# Designing a nanobody against a DUF424 domain-containing protein

The target, a DUF424 domain-containing protein from Nanoarchaeota: MIFLKKIESKDGLILILCDKDLYGKEFSEGEVVISINDFYIGEEVNEVEPSILEEAIMINAIGKEAIDILIKNSILKDDDIGEIRYVKGVPYIFIVKDEV

The starting nanobody, numbered sequentially along its chain: QVQLQESGGGLVQAGGSLRLSCAASGGDEIILSMAWFRQAPGKAREFAAGINWFMDIRDYEDSVKGRFTISRDNAKNTMYLQMNSLKPEDTAVYYCAARGLRGRNYYPKDEDNYYWGKGTQVTVSS

A model of the two together, with the target as the first chain:
Amino acid sequence: MIFLKKIESKDGLILILCDKDLYGKEFSEGEVVISINDFYIGEEVNEVEPSILEEAIMINAIGKEAIDILIKNSILKDDDIGEIRYVKGVPYIFIVKDEV
Amino acid sequence: QVQLQESGGGLVQAGGSLRLSCAASGGDEIILSMAWFRQAPGKAREFAAGINWFMDIRDYEDSVKGRFTISRDNAKNTMYLQMNSLKPEDTAVYYCAARGLRGRNYYPKDEDNYYWGKGTQVTVSS
Repeated sequence: MIFLKKIESKDGLILILCDKDLYGKEFSEGEVVISINDFYIGEEVNEVEPSILEEAIMINAIGKEAIDILIKNSILKDDDIGEIRYVKGVPYIFIVKDEV
Repeated sequence: QVQLQESGGGLVQAGGSLRLSCAASGGDEIILSMAWFRQAPGKAREFAAGINWFMDIRDYEDSVKGRFTISRDNAKNTMYLQMNSLKPEDTAVYYCAARGLRGRNYYPKDEDNYYWGKGTQVTVSS
């Protein structure tokens, strides 16, 4: 179960995917602090429509389930796994697609 | 394009606190990240604290971690820096910086493609 938040902008669709069970938690490691607050609340889903994943110009994902959805839908491929970052074992990634 | 207006600087005694604000306006580009950089007299400008705008991911230079807290208000396109337990070595001009979508970089510590504010002076006396 993840939160899916859609942000429509003049430049295109932005998606925020966050594991629901991370809500209200804070993670810090080194200089990085991630705080999962009400900003991340969105539609509760187990899967994401492939067409909106392909349409989005930016995808921000936090958590194992969120990342697995991107892998399942071929948004992240084997070569992209190295781009995943971690804070206290929590994976996250920012994906910026083609120039607008 | 994007215009940045810093406020909240001033003179404060060591051990005191200040809150800086930076409001972004005038552009229609989505902001990816914002940061505070500072430049002490005779030194290069250096990163102090930054925030990834969408994921609320915060990054702090070691010398300010635990004393400074960065935050944001998405509705106002405004970033804040709460500076506590101020020391004379925190004396600097503090610059607000913002990166829009066309900068293609979410990470606030990288200086590439930032728009820069004019800066606000923070002076910490002993």

All structures and effects on binding are computed estimates, untested by experiment.

## CDR2 and CDR3 on the target's strands

Round 1 changes the binder by Phe54→Gln/Arg58→Lys/Tyr106→Thr. Phe54 rests on target Ile7, Ile14, Ile16 and Phe39, Arg58 pairs backbones with target Val33, and Tyr106 covers target Met58, Phe94 and Val96. With these changes, engagement will likely be enhanced, and all three carry forward in the running best. Gln54 meets Met58, Lys58 keeps the pairing, and Thr106 retains only Phe94. Binder Gly27 and Ile30 gain backbone hydrogen bonds to target Lys10 and Asp11, while binder Asp28 loses its salt bridge to Lys10. Shedding two rings may let the loops settle differently.

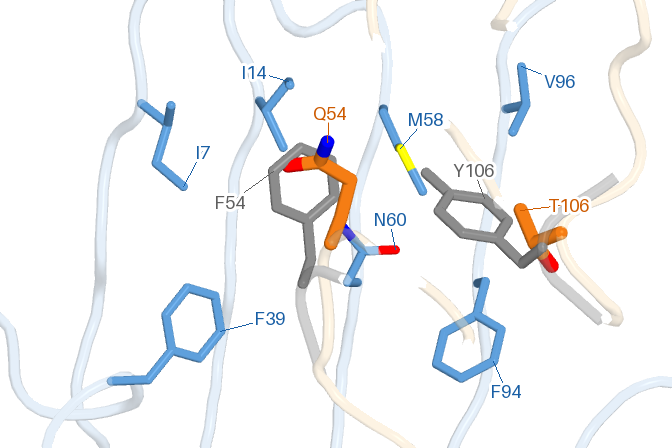
Phe54→Gln and Tyr106→Thr near target Ile14, Met58 and Phe94, with old side chains gray, new ones orange and target residues blue. In every panel, a dashed line is a polar contact in that particular model; the text follows the consensus of the predictions, so the two can differ.

## Around the target's Lys10–Asp11 loop

Round 2 evaluates Glu29→Asp/Ile30→Gln/Asp56→Met. Glu29 grazes target Lys10 and Asp11, Ile30 bonds to Asp11 and lies against target Ile14, and Asp56 brushes target Asn37 and Tyr40. This binder is predicted to bind far more weakly than the running best. Gln30 keeps both contacts and Met56 reaches target Phe39, but Asp29 sits near the equally negative Asp11. Repulsion may contribute, though the three effects cannot be separated.

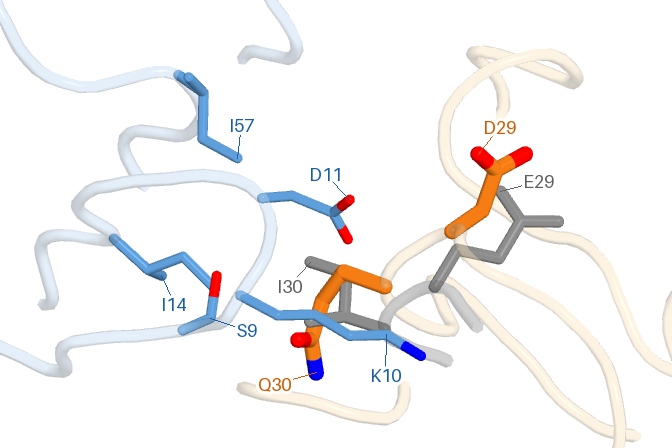
Ile30→Gln and Glu29→Asp beside target Lys10, Asp11 and Ile14.

Round 3 brings Ile30→Leu/Leu101→Gln/Arg104→Gly. Ile30 holds target Asp11 and Ile14, and Leu101 touches target Asp11 and Ile57. Arg104 bonds to the backbone of target Val96 and Lys97 and forms a salt bridge with Asp98. The complex is likely looser than with the running best. Leu30 loses the backbone bond, Gln101 leaves Ile57, and Gly104 scarcely reaches Val96. Binder Gly27 also releases Lys10, so the cost is probably spread over two loops.

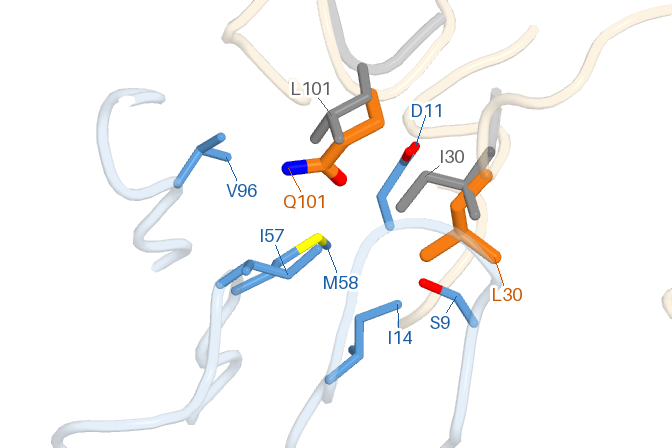
Ile30→Leu and Leu101→Gln near target Asp11, Ile14 and Ile57.

In round 4 the binder is changed by Glu29→Ser/Lys58→Arg/Thr106→Asn. The old residues respectively skim target Lys10 and Asp11, pair with target Val33 and touch target Phe94. What follows for predicted binding is impairment. The new residues make nearly the same contacts, but elsewhere the binder loses Gly27's bond to Lys10, Leu101's contact with target Ile57 and Arg104's salt bridge. These indirect losses may explain the decline.

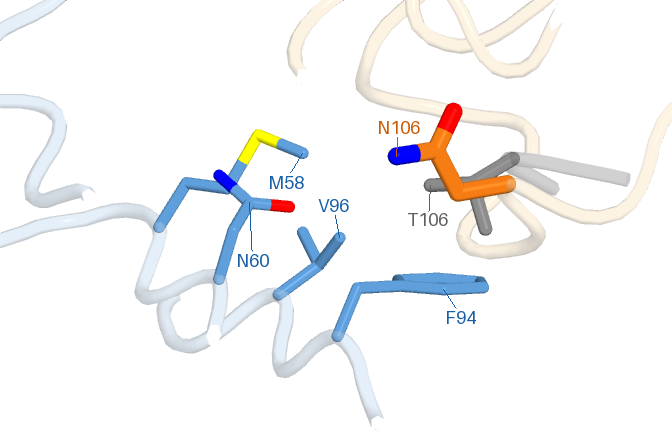
Thr106→Asn near target Met58, Phe94 and Val96.

Round 5 tries Asp56→Ser/Asp59→Gly/Tyr107→Leu. Asp56 lies just within reach of target Asn37 and Tyr40, Asp59 presses against the like-charged target Glu31, and Tyr107 rests on target Arg85 and Phe94. For modeled binding, the combination is strongly detrimental. No reliable bound arrangement emerges, so contacts cannot explain it. Losing the tyrosine ring or loosening the backbone with glycine are both possible causes.

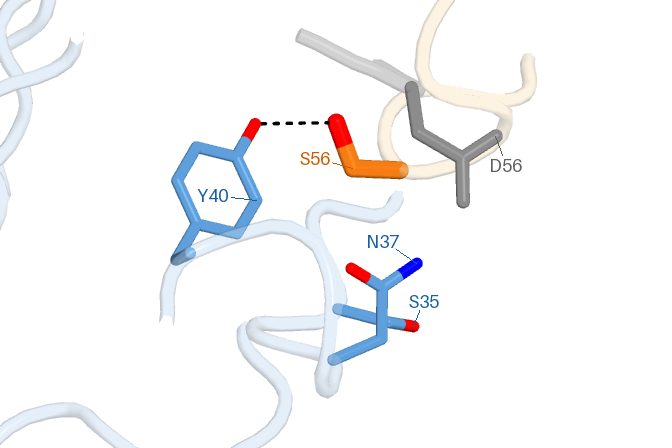
Asp56→Ser beside target Ser35, Asn37 and Tyr40.

Round 6 isolates Glu29→Asp, where the glutamate has only glancing contact with target Lys10 and Asp11. The change seems to diminish predicted affinity. Asp29 again lies near Asp11, while binder Gly27 loses Lys10 and binder Leu101 loses target Ile57. The shorter side chain probably holds its charge where repulsion is harder to escape. Even a residue with little direct contact can matter.

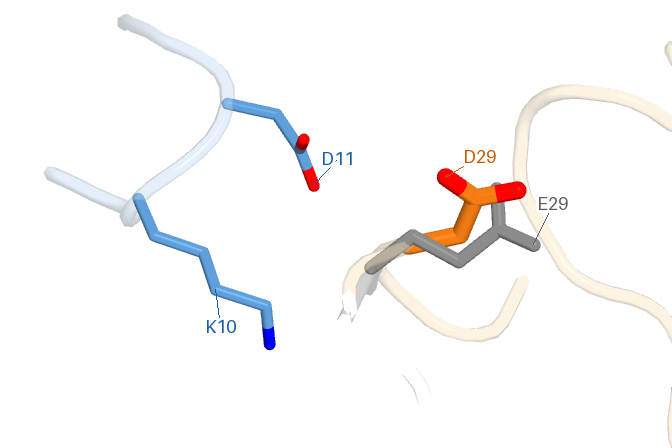
Glu29→Asp next to target Lys10 and Asp11.

Round 7 makes Ile30→Leu/Leu32→Ala/Asn52→Met. Ile30 engages target Asp11 and Ile14, Leu32 leans on target Met58, and Asn52 on target Phe94. If the binder takes on these changes, its engagement will likely be impaired. Leu30 adds target Ser9 and Met52 keeps Phe94, but Ala32 has no stable contact. Binder Leu101 trades its usual partners for Met58, perhaps filling the space alanine leaves, and Gly27's bond disappears.

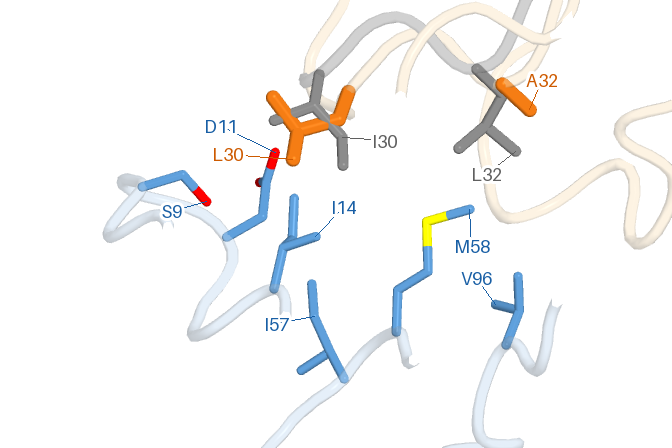
Ile30→Leu and Leu32→Ala near target Ser9, Ile14 and Met58.

## The edge at target Glu31

Round 8 evaluates Asp59→Asn alone. The aspartate sits against target Glu31, one negative charge beside another. This binder is predicted to bind more strongly than the running best, and replaces it. Asn59 only brushes target Glu31 and Val32, and no contacts are gained elsewhere. Since asparagine has nearly the same shape without the charge, the likely benefit is relief of repulsion.

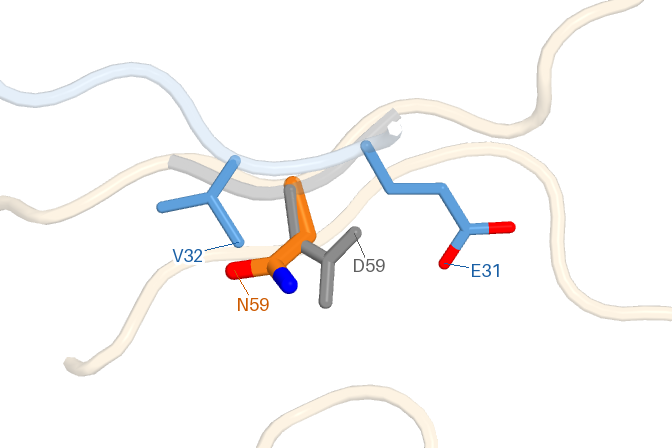
Asp59→Asn beside target Glu31 and Val32.

Round 9 combines Ile30→Leu/Asn59→Glu/Leu101→Val. Ile30 contacts target Asp11 and Ile14, Asn59 grazes target Glu31 and Val32, and Leu101 spans target Asp11 and Ile57. The resulting complex is likely looser than with the running best. Glu59 touches Val32 but restores a negative charge beside Glu31, which fits the repulsion argument. The blame may be shared, because Val101 no longer reaches Ile57, and binder Gly27 and Arg104 each lose a hydrogen bond.

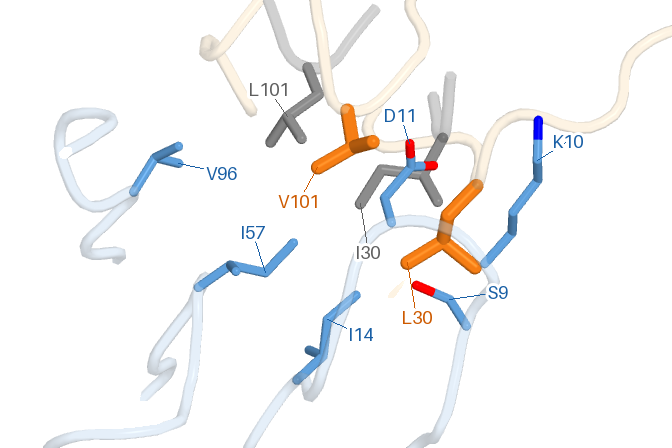
Ile30→Leu and Leu101→Val near target Asp11, Ile14 and Ile57.

## CDR1 beside target Ile14 and Met58

In round 10 the binder is changed by Leu32→Phe. In the running best, this leucine nestles against target Met58 and Val96. What follows for predicted binding is severe impairment. Phe32 touches Met58 and Phe94, and its neighbors rearrange: binder Ile30 loses its backbone bond to target Asp11, and Leu101 moves from Asp11 toward Met58 and Val96. The ring is probably too bulky here, however hydrophobic its surroundings.

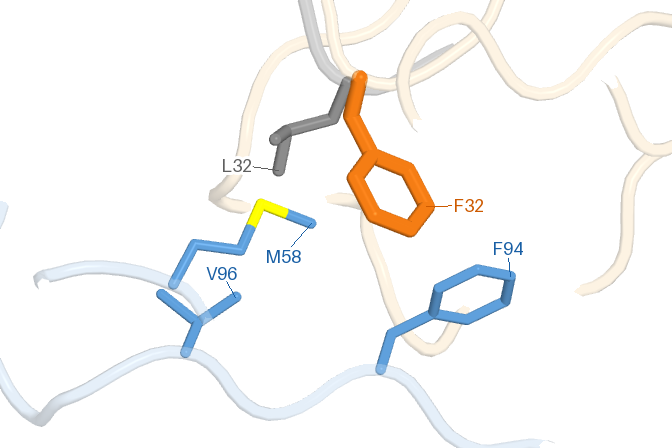
Leu32→Phe among target Met58, Phe94 and Val96.

Round 11 tries Ile30→Phe, replacing a residue that touches target Asp11 and Ile14 and bonds to Asp11 through its backbone. For modeled binding, this is strongly detrimental. Phe30 reaches target Ser9, Ile14 and Met58, but both its own backbone bond and that of binder Gly27 are gone. The large ring likely pushes CDR1 out of hydrogen-bonding position.

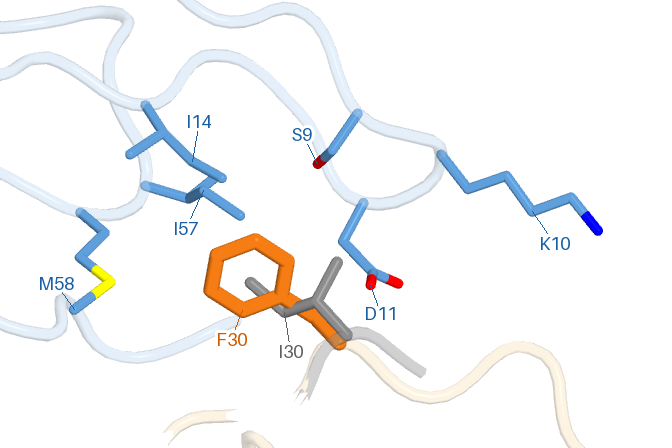
Ile30→Phe among target Ser9, Asp11, Ile14 and Met58.

Round 12 brings Ile30→Ser/Ile57→Tyr/Arg104→Ile. Ile30 holds target Asp11 and Ile14, binder Ile57 fits against target Ile34 and Phe94, and Arg104 bonds to the target's stretch from Val96 to Asp98. The set seems to diminish predicted affinity sharply. The model finds no dependable placement, so any reason is conjecture. Tyrosine may crowd its site, and isoleucine cannot replace arginine's polar bonds.

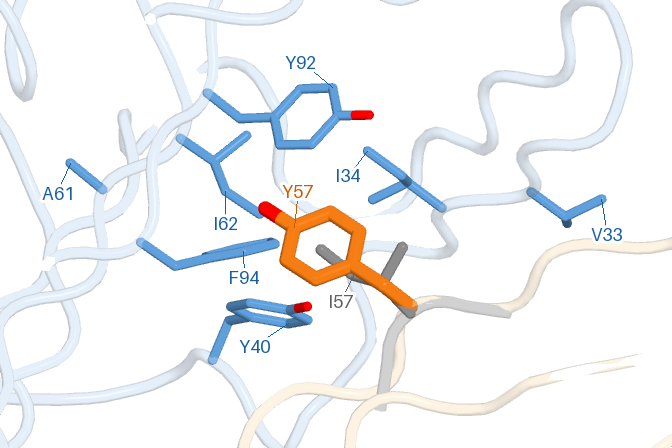
Binder Ile57→Tyr, laid onto the earlier design's pose, near target Ile34, Tyr92 and Phe94.

Round 13 makes Ile30→Thr alone, again at the contact with target Asp11 and Ile14. If the binder takes it on, engagement will likely be preserved, and the running best stays. Thr30 keeps the backbone bond and adds hydrogen bonds to target Ser9 and Asp11, while binder Gln54 takes over contact with Ile14. Threonine branches at its first side-chain carbon, like isoleucine, and its polar bonds may offset the lost packing.

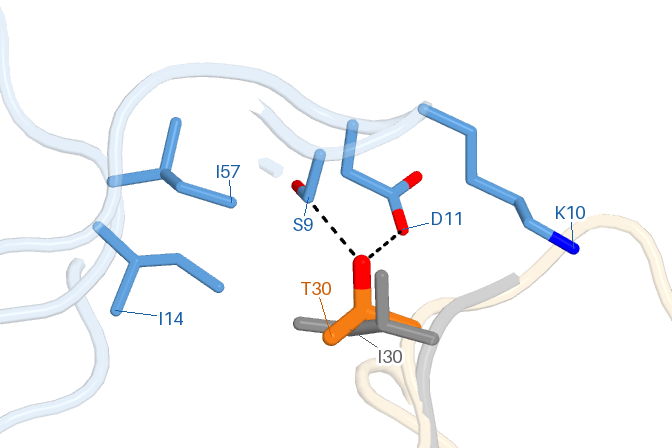
Ile30→Thr beside target Ser9, Asp11 and Ile14.

Round 14 evaluates Gly27→Pro/Ile30→Val/Asn52→Leu. Gly27 bonds to target Lys10, Ile30 engages target Asp11 and Ile14, and Asn52 touches target Phe94. This binder is predicted to bind about as strongly as the running best, and is not kept. Val30 and Leu52 retain the old contacts, Pro27 makes no lasting ones, and binder Met55 loses some packing. Although Gly27's bond vanishes in several weaker designs, it appears dispensable here.

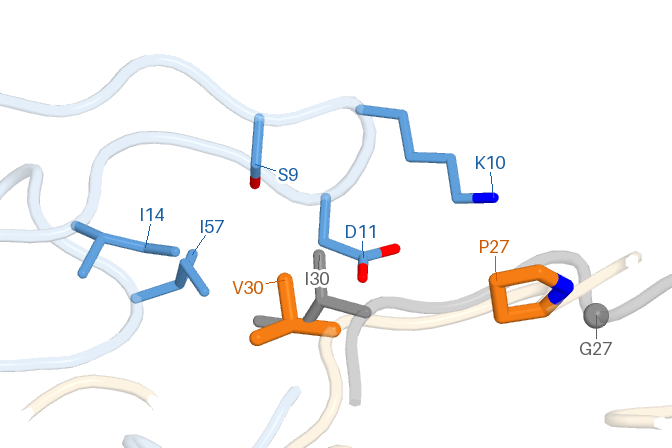
Ile30→Val and Gly27→Pro near target Lys10, Asp11 and Ile14.

## Around target Phe94 and the C-terminal loop

Round 15 combines Met55→Leu/Ile57→Val/Arg104→Lys. Met55 sits among target Ile16, Tyr40, Asn60, Ile62 and Phe94, and binder Ile57 touches target Ile34 and Phe94. Arg104 makes hydrogen bonds and a salt bridge along target Val96 to Asp98. The complex is likely tighter than before, and this design becomes the running best. Leu55 keeps all but Ile16, Val57 adds target Tyr92, and Lys104 bonds to the backbone of Lys97 and Asp98 without the salt bridge. Binder Arg72, Leu101 and Thr106 gain contacts with target Phe39, Val96 and Arg85, respectively. Slightly more compact side chains may allow closer seating.

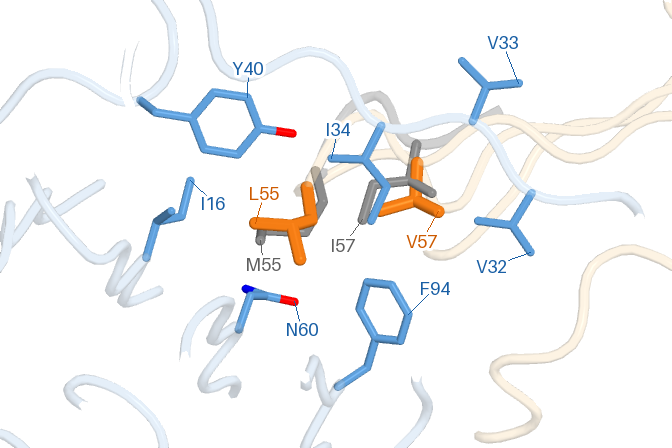
Met55→Leu and binder Ile57→Val among target Ile34, Tyr40 and Phe94.

In round 16 the binder is changed by Gly27→Asn/Val57→Leu/Lys109→Gln. Gly27 bonds to target Lys10, Val57 fits against target Ile34, Tyr92 and Phe94, and Lys109 forms a salt bridge with target Glu31. What follows for predicted binding is a large impairment. Asn27 keeps its bond, but Leu57 loses Tyr92 and Gln109 hardly reaches Glu31. The recent gains at binder Leu101 and Thr106 also go. The missing salt bridge and leucine's different shape are both plausible causes.

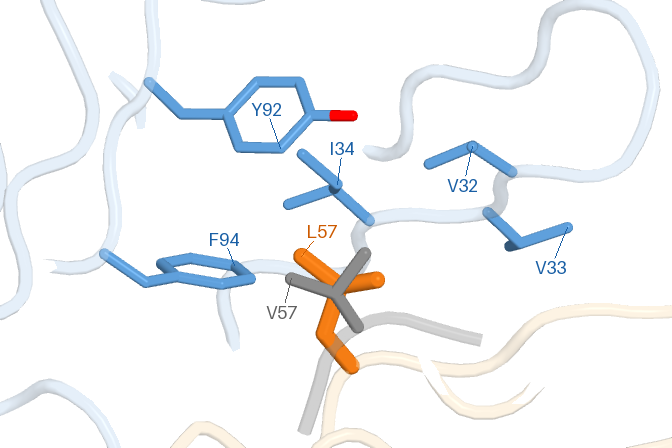
Val57→Leu near target Ile34, Tyr92 and Phe94.

Round 17 tries Leu32→Pro/Lys104→Asp/Tyr107→Thr. Leu32 lies on target Met58 and Val96, Lys104 bonds to target Lys97 and Asp98, and Tyr107 rests on target Arg85. For modeled binding, this is strongly detrimental. The binder cannot be placed with confidence, leaving no contacts to interpret. Proline may distort CDR1, aspartate may repel the acidic target loop, and threonine offers Arg85 no ring.

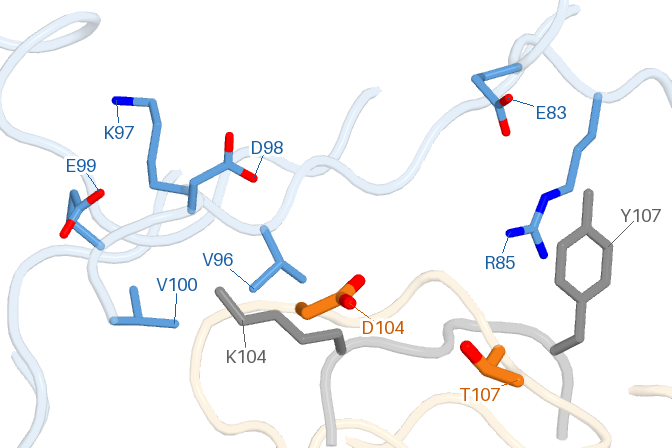
Lys104→Asp and Tyr107→Thr, laid onto the earlier design's pose, near target Arg85, Lys97 and Asp98.

Round 18 makes Leu55→Met/Val57→Ile/Lys109→Arg. Leu55 and Val57 fill the hydrophobic patch around target Tyr40, Ile34 and Phe94, and Lys109 pairs with target Glu31. These changes seem to leave predicted affinity intact, and the running best stands. Met55 trades target Ile62 for Ile16, binder Ile57 loses Tyr92, and Arg109 keeps the salt bridge. Two changes from round 15 are thus reversed without evident cost. That hints at a role for Lys104 in the earlier gain, though Arg109 could be compensating.

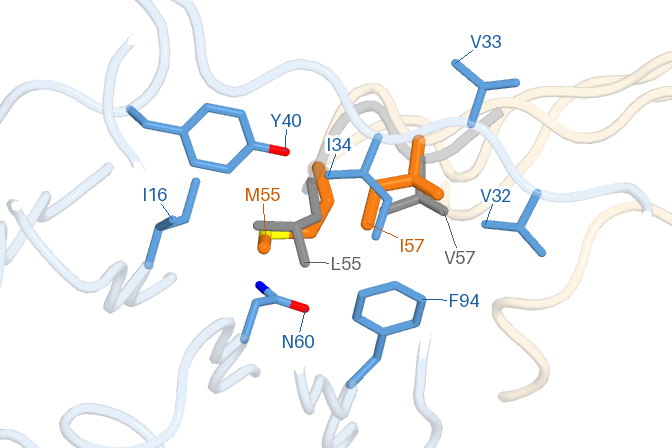
Leu55→Met and Val57→Ile among target Ile16, Ile34, Tyr40 and Phe94.

## The whole interface

The best design comes from round 15 and carries Phe54→Gln/Met55→Leu/Ile57→Val/Arg58→Lys/Asp59→Asn/Arg104→Lys/Tyr106→Thr. Its interface is modeled with confidence, and it is predicted to bind far more strongly than the starting nanobody.

Its sequence: QVQLQESGGGLVQAGGSLRLSCAASGGDEIILSMAWFRQAPGKAREFAAGINWQLDVKNYEDSVKGRFTISRDNAKNTMYLQMNSLKPEDTAVYYCAARGLRGKNTYPKDEDNYYWGKGTQVTVSS

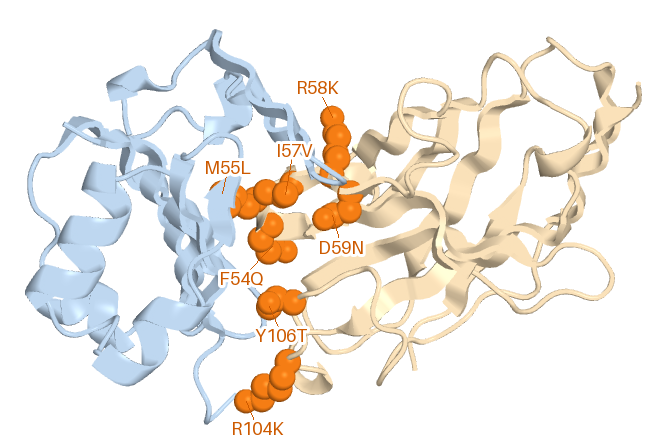
The final complex, with the target pale blue, the binder pale orange and side chains that differ from the start as orange spheres.

The predictions favor medium-sized aliphatic side chains on the target's hydrophobic face: leucine or methionine at binder position 55 and valine or isoleucine at 57, both against target Phe94. Binder positions 58 and 60 support them by pairing backbones with target Val33 and Glu31. In CDR1, the predictions favor leucine at 32 and a compact, branched isoleucine, threonine or probably valine at 30, with its backbone bonded to target Asp11.

At the acidic rim, they favor neutral asparagine at binder position 59, a positive residue at 109 facing target Glu31, and another at 104 beside target Asp98. Binder Leu101 and Tyr107 appear worth keeping, though neither is changed alone.

The predictions disfavor phenylalanine at binder positions 30 and 32, aspartate at 29, and a negative charge at 59. On this target, close fit and compatible charge appear to count for more than bulk.